# Mutating an antibody against Rpo11

The target is archaeal DNA-directed RNA polymerase subunit Rpo11: MKVKVVENKTNELKVELDDSTICEALRKELWEDKALVQASYSRKHPIENPILLIQTEGKSAKKALQDAVARLEKKNDEFAKALKAAVK

The starting antibody Fv, numbered sequentially along each chain: VH: QVQLQQPGAELVKPGASVKLSCKASGYTFEDYFLNWVKQRPGQGLEWIGNIDSFEPNENYNEKFKRKATLTVDTSSSTAYMQLSSLTSDDSAVYYCVRDFVAKHYSLYWGQGTLVTVSA VL: DIVMTQAAPSVSVTPGESVSISCRSSKSLQSGNKNRAVYWFLQRPGQSPQLLIYRASNRLSGVPDRFSGSGSGTAFTLRISRVEAEDVGVYYCLQKSYASRTFGAGTKLELK

Folding the sequences together gives this model.
């Protein structure tokens, strides 16, 4: 997994990711943050990696992204536990 | 309960500096920017600047760029403003203010610190 | 930087009647809309300012419906209908973006 910071402003973060599934998961999770103004991604050309755009108000975009990652980690742990119980 | 604790008063001499504190509690310190606002007695509000409490990045009103320096100490959930080269024009109440966020429009104000610059 | 002008330093109104408070910006706040917007605050005597209206026209929860905001571009208005004694104080407009904020000078509301 490769992560490249394309733009790093306090309220606006752009991150290039080489995994579209992780990019979509982050975009969706970011919308749970009260400070979120915009979370979307696009590609300049079809063969390029997606660039995730994060805009916030009243809280840094970097903090919002870190919190989204932390929430996804917790969800993954909860799912792994639930799946284990379900399939015995 | 959100609280922003500021000292009530500071008495300082012309030409000196003062460092005002704002100790936050009742919320996650890194989740909200902090603003500083000046109000001279019987006068209006002036925005001095704000600071990102997660990773210090400051924005200043042009009028205060050479007067104020904003910092944070995340380990103590405390914001600071240093005012330099004090003159009588700096005598005012200084508020720290927790910002609102995009989906939650609640502001919280400290009680203010009255700075008096006496000749 | 953007200057916010409240031309009237005070207004007097008879209780129960209506009043409008004006605020003008030195630049249009409509175009671009990068979270740059107008906000209205009330500072009652001896109290910290409180937010009434956000993004020009949206009333904050718990603020009476006799307060309303309007305007766009460079001209903004706070209207107070059926003015009551508790409405006495100084009203400030604020231009706010991510990186900058500018208060108007304030308009004091007094009862006759």
């Amino acid at each position: 997994m490769k992560v490249k910071v394309v733009e790093n402003k306090t309220n606006e973060l752009k991150v290039e990711l080489d995994d579209s599934t992780i990019c979509e998961a982050l975009r969706k999770e970011l919308w749970e943050d009260k400070a979120l103004v915009q979370a979307s991604y696009s590609r300049k050309h079809p063969i390029e990696n997606p660039i995730l755009l994060i805009q916030t108000e009243g809280k840094s975009a970097k903090k919002a992204l870190q919190d989204a990652v932390a929430r996804l980690e917790k969800k993954n742990d909860e799912f792994a536990k639930a799946l284990k119980a379900a399939v015995k | 309960q959100v609280q922003l604790q500021q000292p009530g008063a500071e008495l300082v001499k012309p030409g000196a500096s003062v460092k005002l504190s704002c100790k936050a509690s009742g919320y996650t310190f890194e989740d909200y920017f902090l603003n500083w606002v000046k109000q001279r007695p019987g006068q209006g509000l002036e925005w001095i600047g704000n600071i990102d409490s997660f990773e210090p990045n400051e924005n200043y009103n042009e009028k205060f760029k050479r007067k104020a320096t904003l910092t944070v100490d995340t380990s103590s959930s405390t914001a600071y403003m240093q005012l330099s080269s004090l003159t009588s024009d700096d005598s005012a109440v200084y508020y720290c203010v927790r910002d609102f966020v995009a989906k939650h429009y609640s502001l919280y104000w400290g009680q203010g610190t009255l700075v008096t610059v006496s000749a | 930087d953007i200057v916010m002008t409240q031309a009237a330093p005070s207004v007097s109104v008879t209780p129960g009647e209506s009043v409008s408070i004006s605020c003008r910006s030195s630049k249009s706040l409509q175009s671009g809309n990068k979270n740059r917007a107008v906000y209205w605050f009330l500072q009652r005597p001896g109290q910290s300012p409180q937010l009434l209206i956000y993004r020009a026209s949206n009333r904050l929860s718990g603020v009476p419906d006799r307060f309303s905001g309007s305007g766009s571009g460079t001209a903004f208005t706070l209207r107070i209908s059926r003015v009551e004694a508790e409405d006495v104080g100084v009203y400030y407009c604020l231009q706010k973006s991510y990186a900058s904020r500018t208060f108007g000078a304030g308009t004091k509301l007094e009862l006759k």

Every structure and outcome here is a model's prediction rather than a measurement.

## Trial 1: heavy D31→P and F54→P

What do two prolines do to the starting design, our first baseline?

Prediction: Binding is far weaker, with no reliable pose. In the baseline, heavy D31 forms salt bridges with target K59 and K63, while heavy F54 rests against target K62, K63 and Q66. Proline offers neither charge nor an aromatic face and restricts the backbone, so either mutation could be responsible.

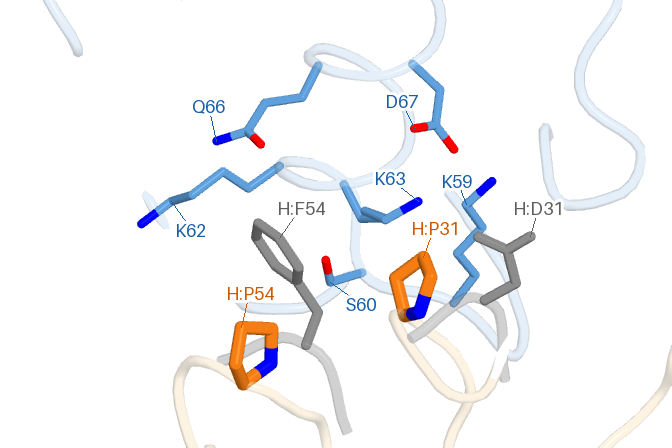
Heavy D31→P and F54→P overlaid on the baseline pose near target K59, K62 and K63, with old side chains gray, new ones orange and target residues blue. Only one of the repeated predictions is pictured each time, with dashes for its possible hydrogen bonds; the text goes by what most predictions agree on, which may be fewer bonds.

## Trial 2: heavy F33→L

Can leucine stand in for this aromatic ring?

Prediction: The variant scores below the baseline. Heavy F33 covers target T10, N11, G58, K59 and S60. Leucine keeps the backbone hydrogen bond to G58 but touches only T10 and G58. New hydrogen bonds elsewhere apparently cannot offset the reduced packing.

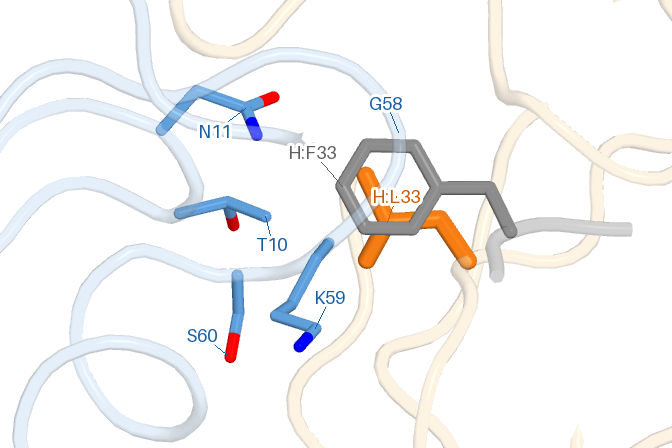
Heavy F33→L beside target T10, N11 and G58 to S60.

## Trial 3: heavy E55→D and K103→R

What happens when two side chains change but keep their charges?

Prediction: Binding is stronger, and this becomes the baseline. Heavy D55 preserves the salt bridge with target K62. Heavy R103 retains lysine's hydrogen bonds to the target backbone at W31, D33 and K34, adds one at L36, and packs against W31. Arginine's extra hydrogen-bond donors plausibly help, though neither mutation is tested alone.

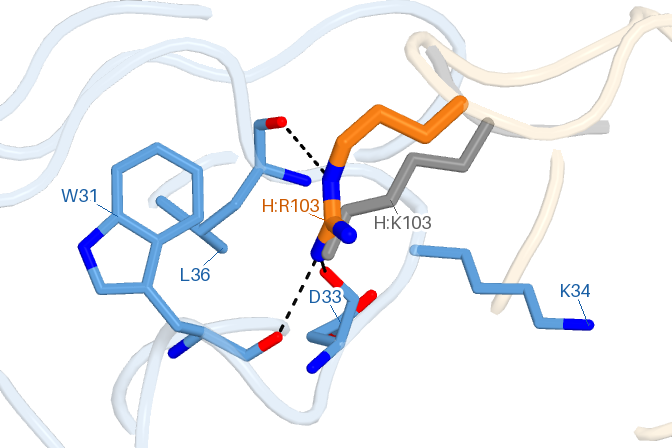
Heavy K103→R with target W31, D33, K34 and L36.

## Trial 4: heavy D31→E and D52→L

How does a longer acid fare alongside a new leucine?

Prediction: The pair scores far below the baseline and yields no trustworthy pose. Glutamate may misplace the charge that heavy D31 presents to target K59 and K63, or leucine may fit poorly where heavy D52 meets target T10.

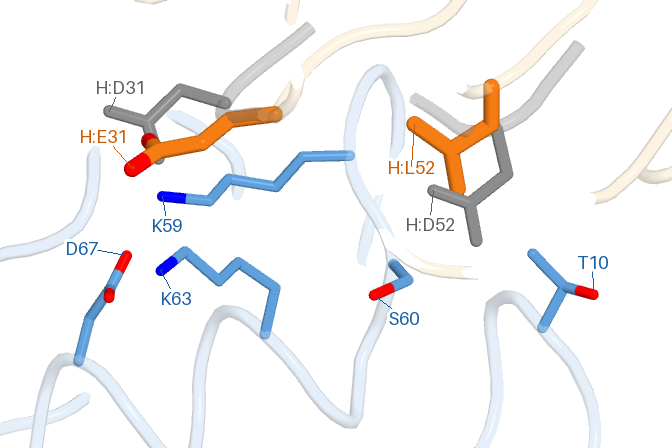
Heavy D31→E and D52→L near target T10, K59 and K63.

## Trial 5: heavy D52→F

Does an aromatic ring suit this position?

Prediction: Binding is much weaker. The ring trades aspartate's contact with target T10 for K59, S60 and K63, while heavy F33 loses target N11, K59 and S60. The added bulk seems to displace its neighbor.

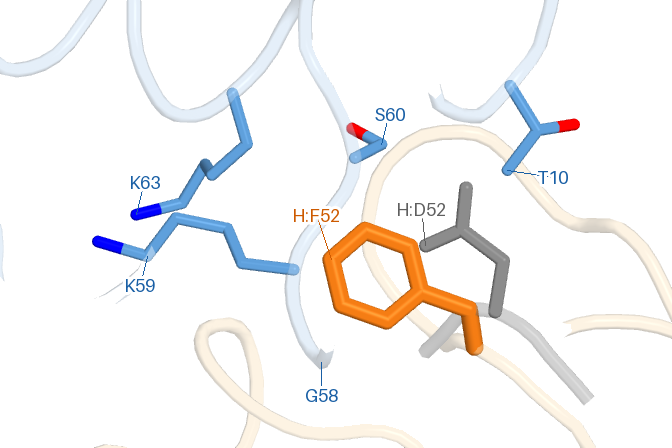
Heavy D52→F among target T10, K59, S60 and K63.

## Trial 6: heavy D31→N and V101→R

What follows from removing a negative charge and adding a positive one?

Prediction: The variant underperforms in silico. Heavy N31 reaches target K59 and K63 through hydrogen bonds instead of salt bridges. Heavy R101 keeps valine's packing and pairs with target D33, but sits near the positive K59. Weaker attraction, new repulsion or both could explain the decline.

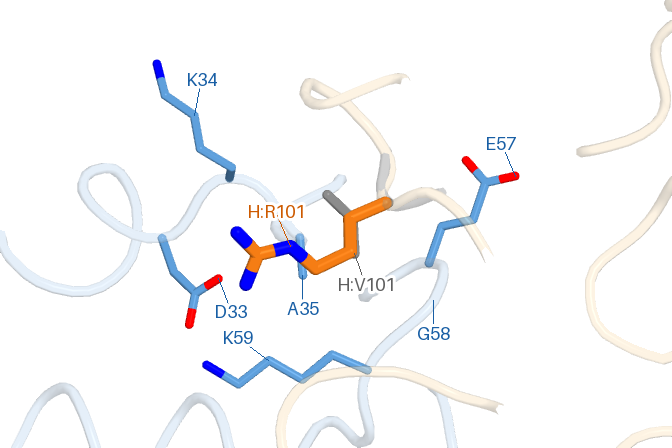
Heavy V101→R near target D33, K34 and K59.

## Trial 7: heavy D31→K

What does reversing this charge do?

Prediction: The reversal severely impairs binding, leaving no dependable pose. Heavy D31 lies near the acidic target D67, but its salt bridges with K59 and K63 seem to matter more. Lysine would repel both partners.

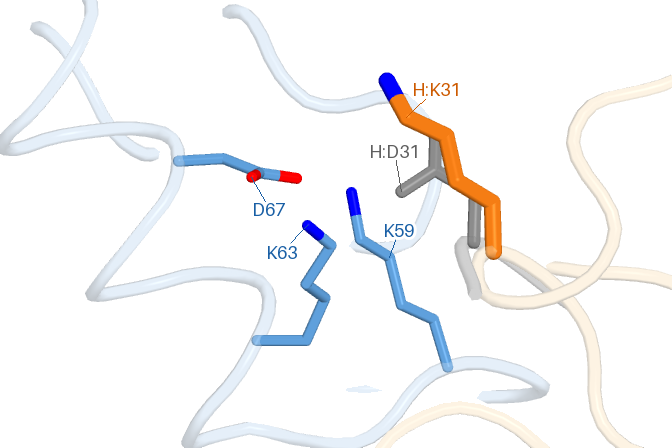
Heavy D31→K near target K59, K63 and D67.

## Trial 8: heavy A102→L

How does a larger hydrophobic side chain fare here?

Prediction: It underperforms badly in silico. The backbone hydrogen bond to target E57 survives, but packing moves from target A35 to V37 and E57, and heavy R103 stops packing against target W31. Leucine probably nudges the loop out of place.

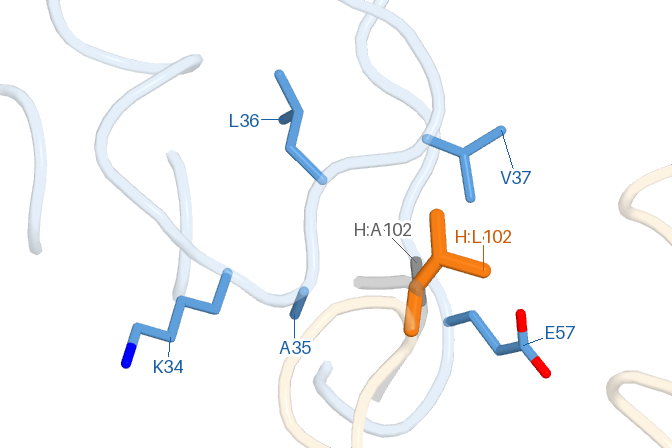
Heavy A102→L beside target A35, V37 and E57.

## Trial 9: light Y98→E

Can an acid replace this tyrosine?

Prediction: Binding is about the same, and the baseline stays. Light Y98 lies against target N11 and E57, whereas glutamate only grazes N11. Heavy F54 picks up target S60, which could compensate, or the tyrosine may simply contribute little.

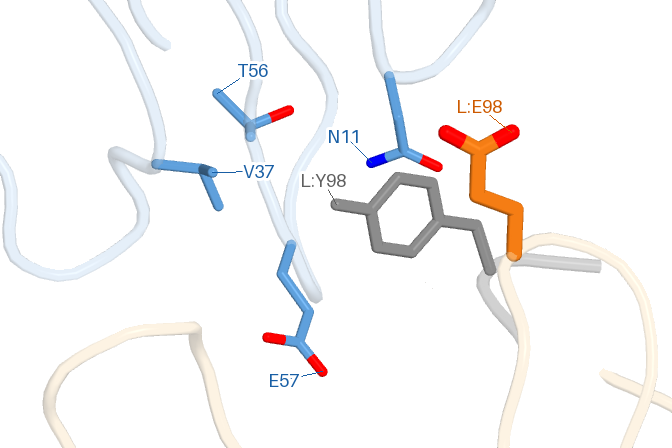
Light Y98→E near target N11 and E57.

## Trial 10: heavy H104→E

What does a negative charge do beside a target lysine?

Prediction: The variant scores level with the baseline and is not kept. Both histidine and glutamate rest against target K34. No salt bridge forms, which may be why the charge adds nothing.

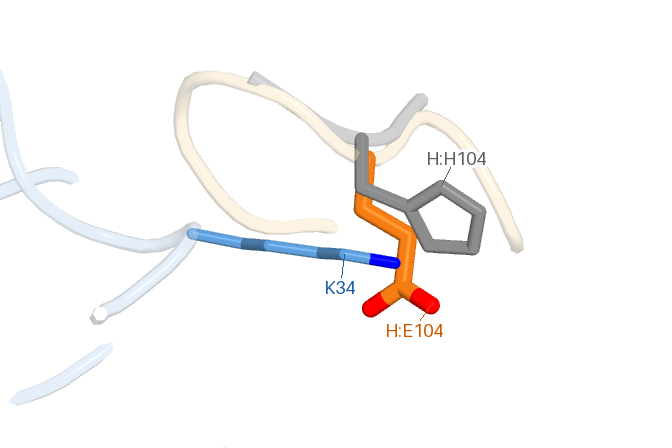
Heavy H104→E next to target K34.

## Trial 11: heavy F33→T and A102→W

What if one side chain shrinks while another grows?

Prediction: Binding is far weaker, and no convincing pose emerges. Threonine cannot span the target surface that heavy F33 covers, and tryptophan likely crowds the spot where heavy A102 meets target A35. Both echo earlier single mutations, but their shares are unknown.

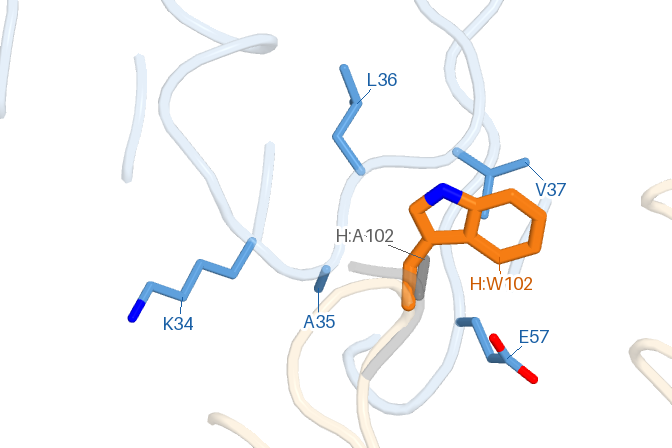
Heavy A102→W near target A35, V37 and E57.

## Trial 12: light K96→R

Does it matter which basic residue sits here?

Prediction: Binding hardly changes, so lysine stays. Arginine keeps the salt bridge with target E57 and adds packing against it, suggesting that either positive side chain serves.

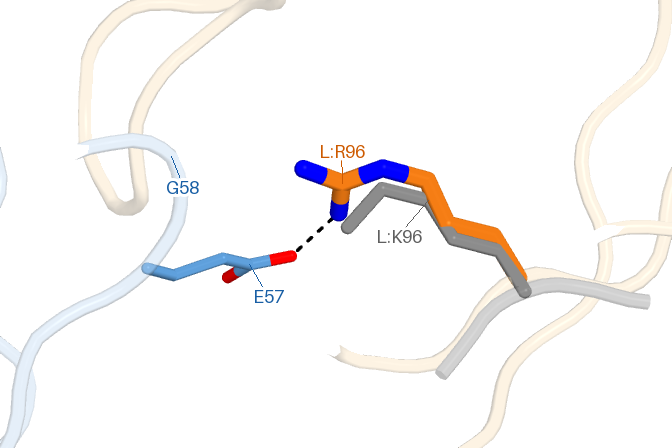
Light K96→R with target E57 and G58.

## Trial 13: light Y98→T

How does a small polar residue compare with tyrosine?

Prediction: The two perform alike in silico, and tyrosine remains. Threonine touches target N11 but gives up E57, so that packing looks dispensable.

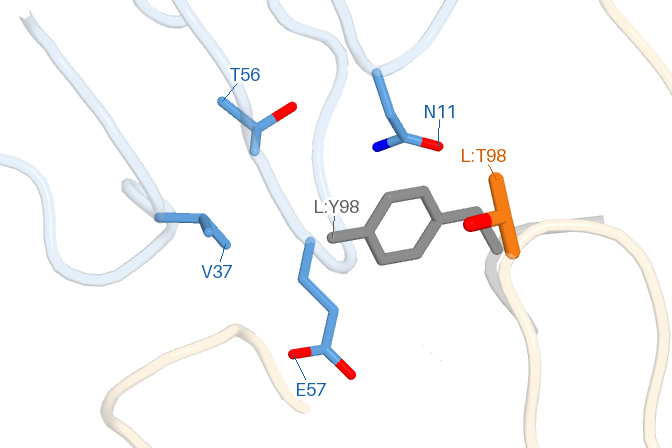
Light Y98→T near target N11 and E57.

## Trial 14: heavy R103→N

Can a short amide do arginine's job?

Prediction: The swap impairs binding. Asparagine hydrogen-bonds to the target backbone at K34 and L36, but loses the bonds to W31 and D33 and the packing on W31 and K34. Reach and positive charge probably both matter at this helix end, where backbone carbonyls can accept hydrogen bonds.

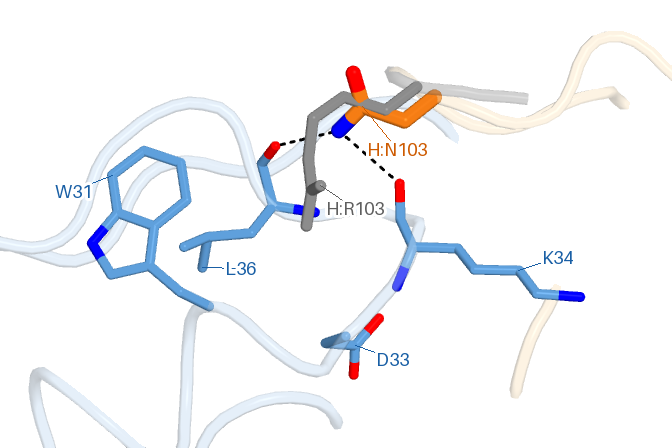
Heavy R103→N with target W31, D33, K34 and L36.

## Trial 15: light V38→L and Y98→H

What do these two light-chain mutations do together?

Prediction: Binding is essentially unchanged, and neither is adopted. Light position 38 makes no consistent target contact with either residue. Light H98 loses tyrosine's contacts with target N11 and E57, again suggesting a minor role.

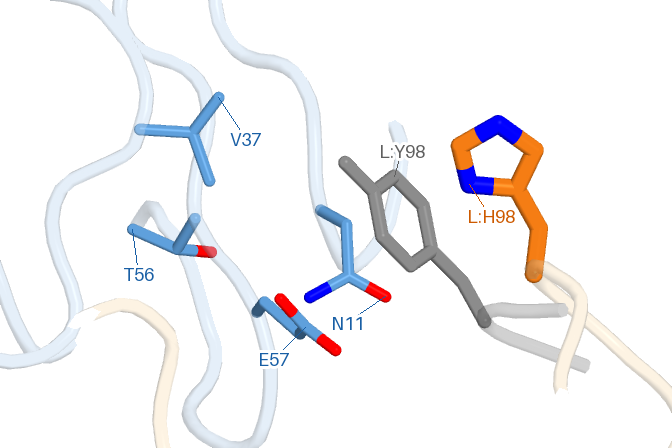
Light Y98→H near target N11 and E57.

## Trial 16: heavy V101→L

What does one more carbon do here?

Prediction: The mutation improves binding and joins the baseline. Leucine touches the same target residues as valine: K34, A35 and G58. It may fill the space more snugly, though the contacts alone do not explain the gain.

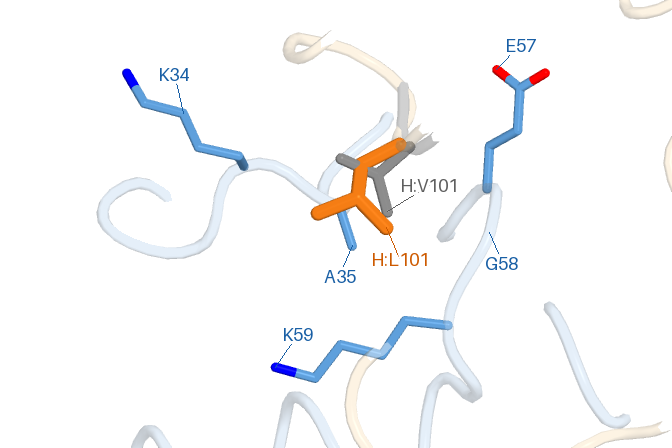
Heavy V101→L against target K34, A35 and G58.

## What the predictions favor

The best design carries heavy E55→D, V101→L and K103→R, and its predicted binding is far stronger than that of the starting design: VH: QVQLQQPGAELVKPGASVKLSCKASGYTFEDYFLNWVKQRPGQGLEWIGNIDSFDPNENYNEKFKRKATLTVDTSSSTAYMQLSSLTSDDSAVYYCVRDFLARHYSLYWGQGTLVTVSA VL: DIVMTQAAPSVSVTPGESVSISCRSSKSLQSGNKNRAVYWFLQRPGQSPQLLIYRASNRLSGVPDRFSGSGSGTAFTLRISRVEAEDVGVYYCLQKSYASRTFGAGTKLELK

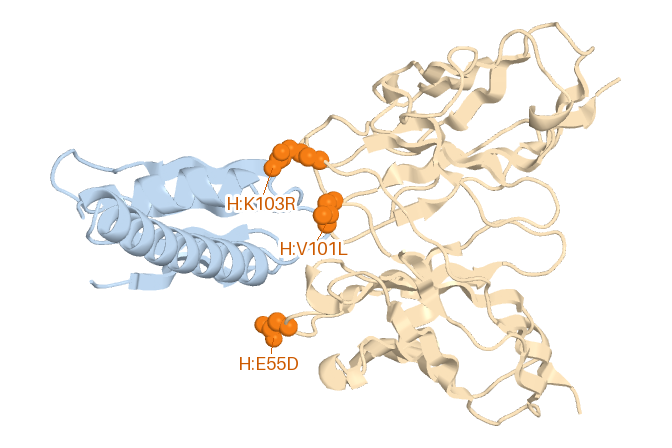
The final complex, with the target pale blue, the binder pale orange and mutated side chains as orange spheres.

The predictions favor an interface carried mainly by the heavy chain. Target K59 and K63 call for aspartate at heavy 31, and the adjoining loop surface for a broad ring at heavy 33. Heavy D55 and F54 meet target K62, though neither is tested alone. Around target W31 to L36, the preferred pattern is hydrophobic leucine at heavy 101, small alanine at 102 and a long, positive hydrogen-bond donor at 103.

Target E57 pairs with either lysine or arginine at light 96, while light 98 and heavy 104 tolerate the substitutions tried. The changes to avoid are positive charge at heavy 31, extra bulk at heavy 52 or 102, and smaller side chains at heavy 33 or 103.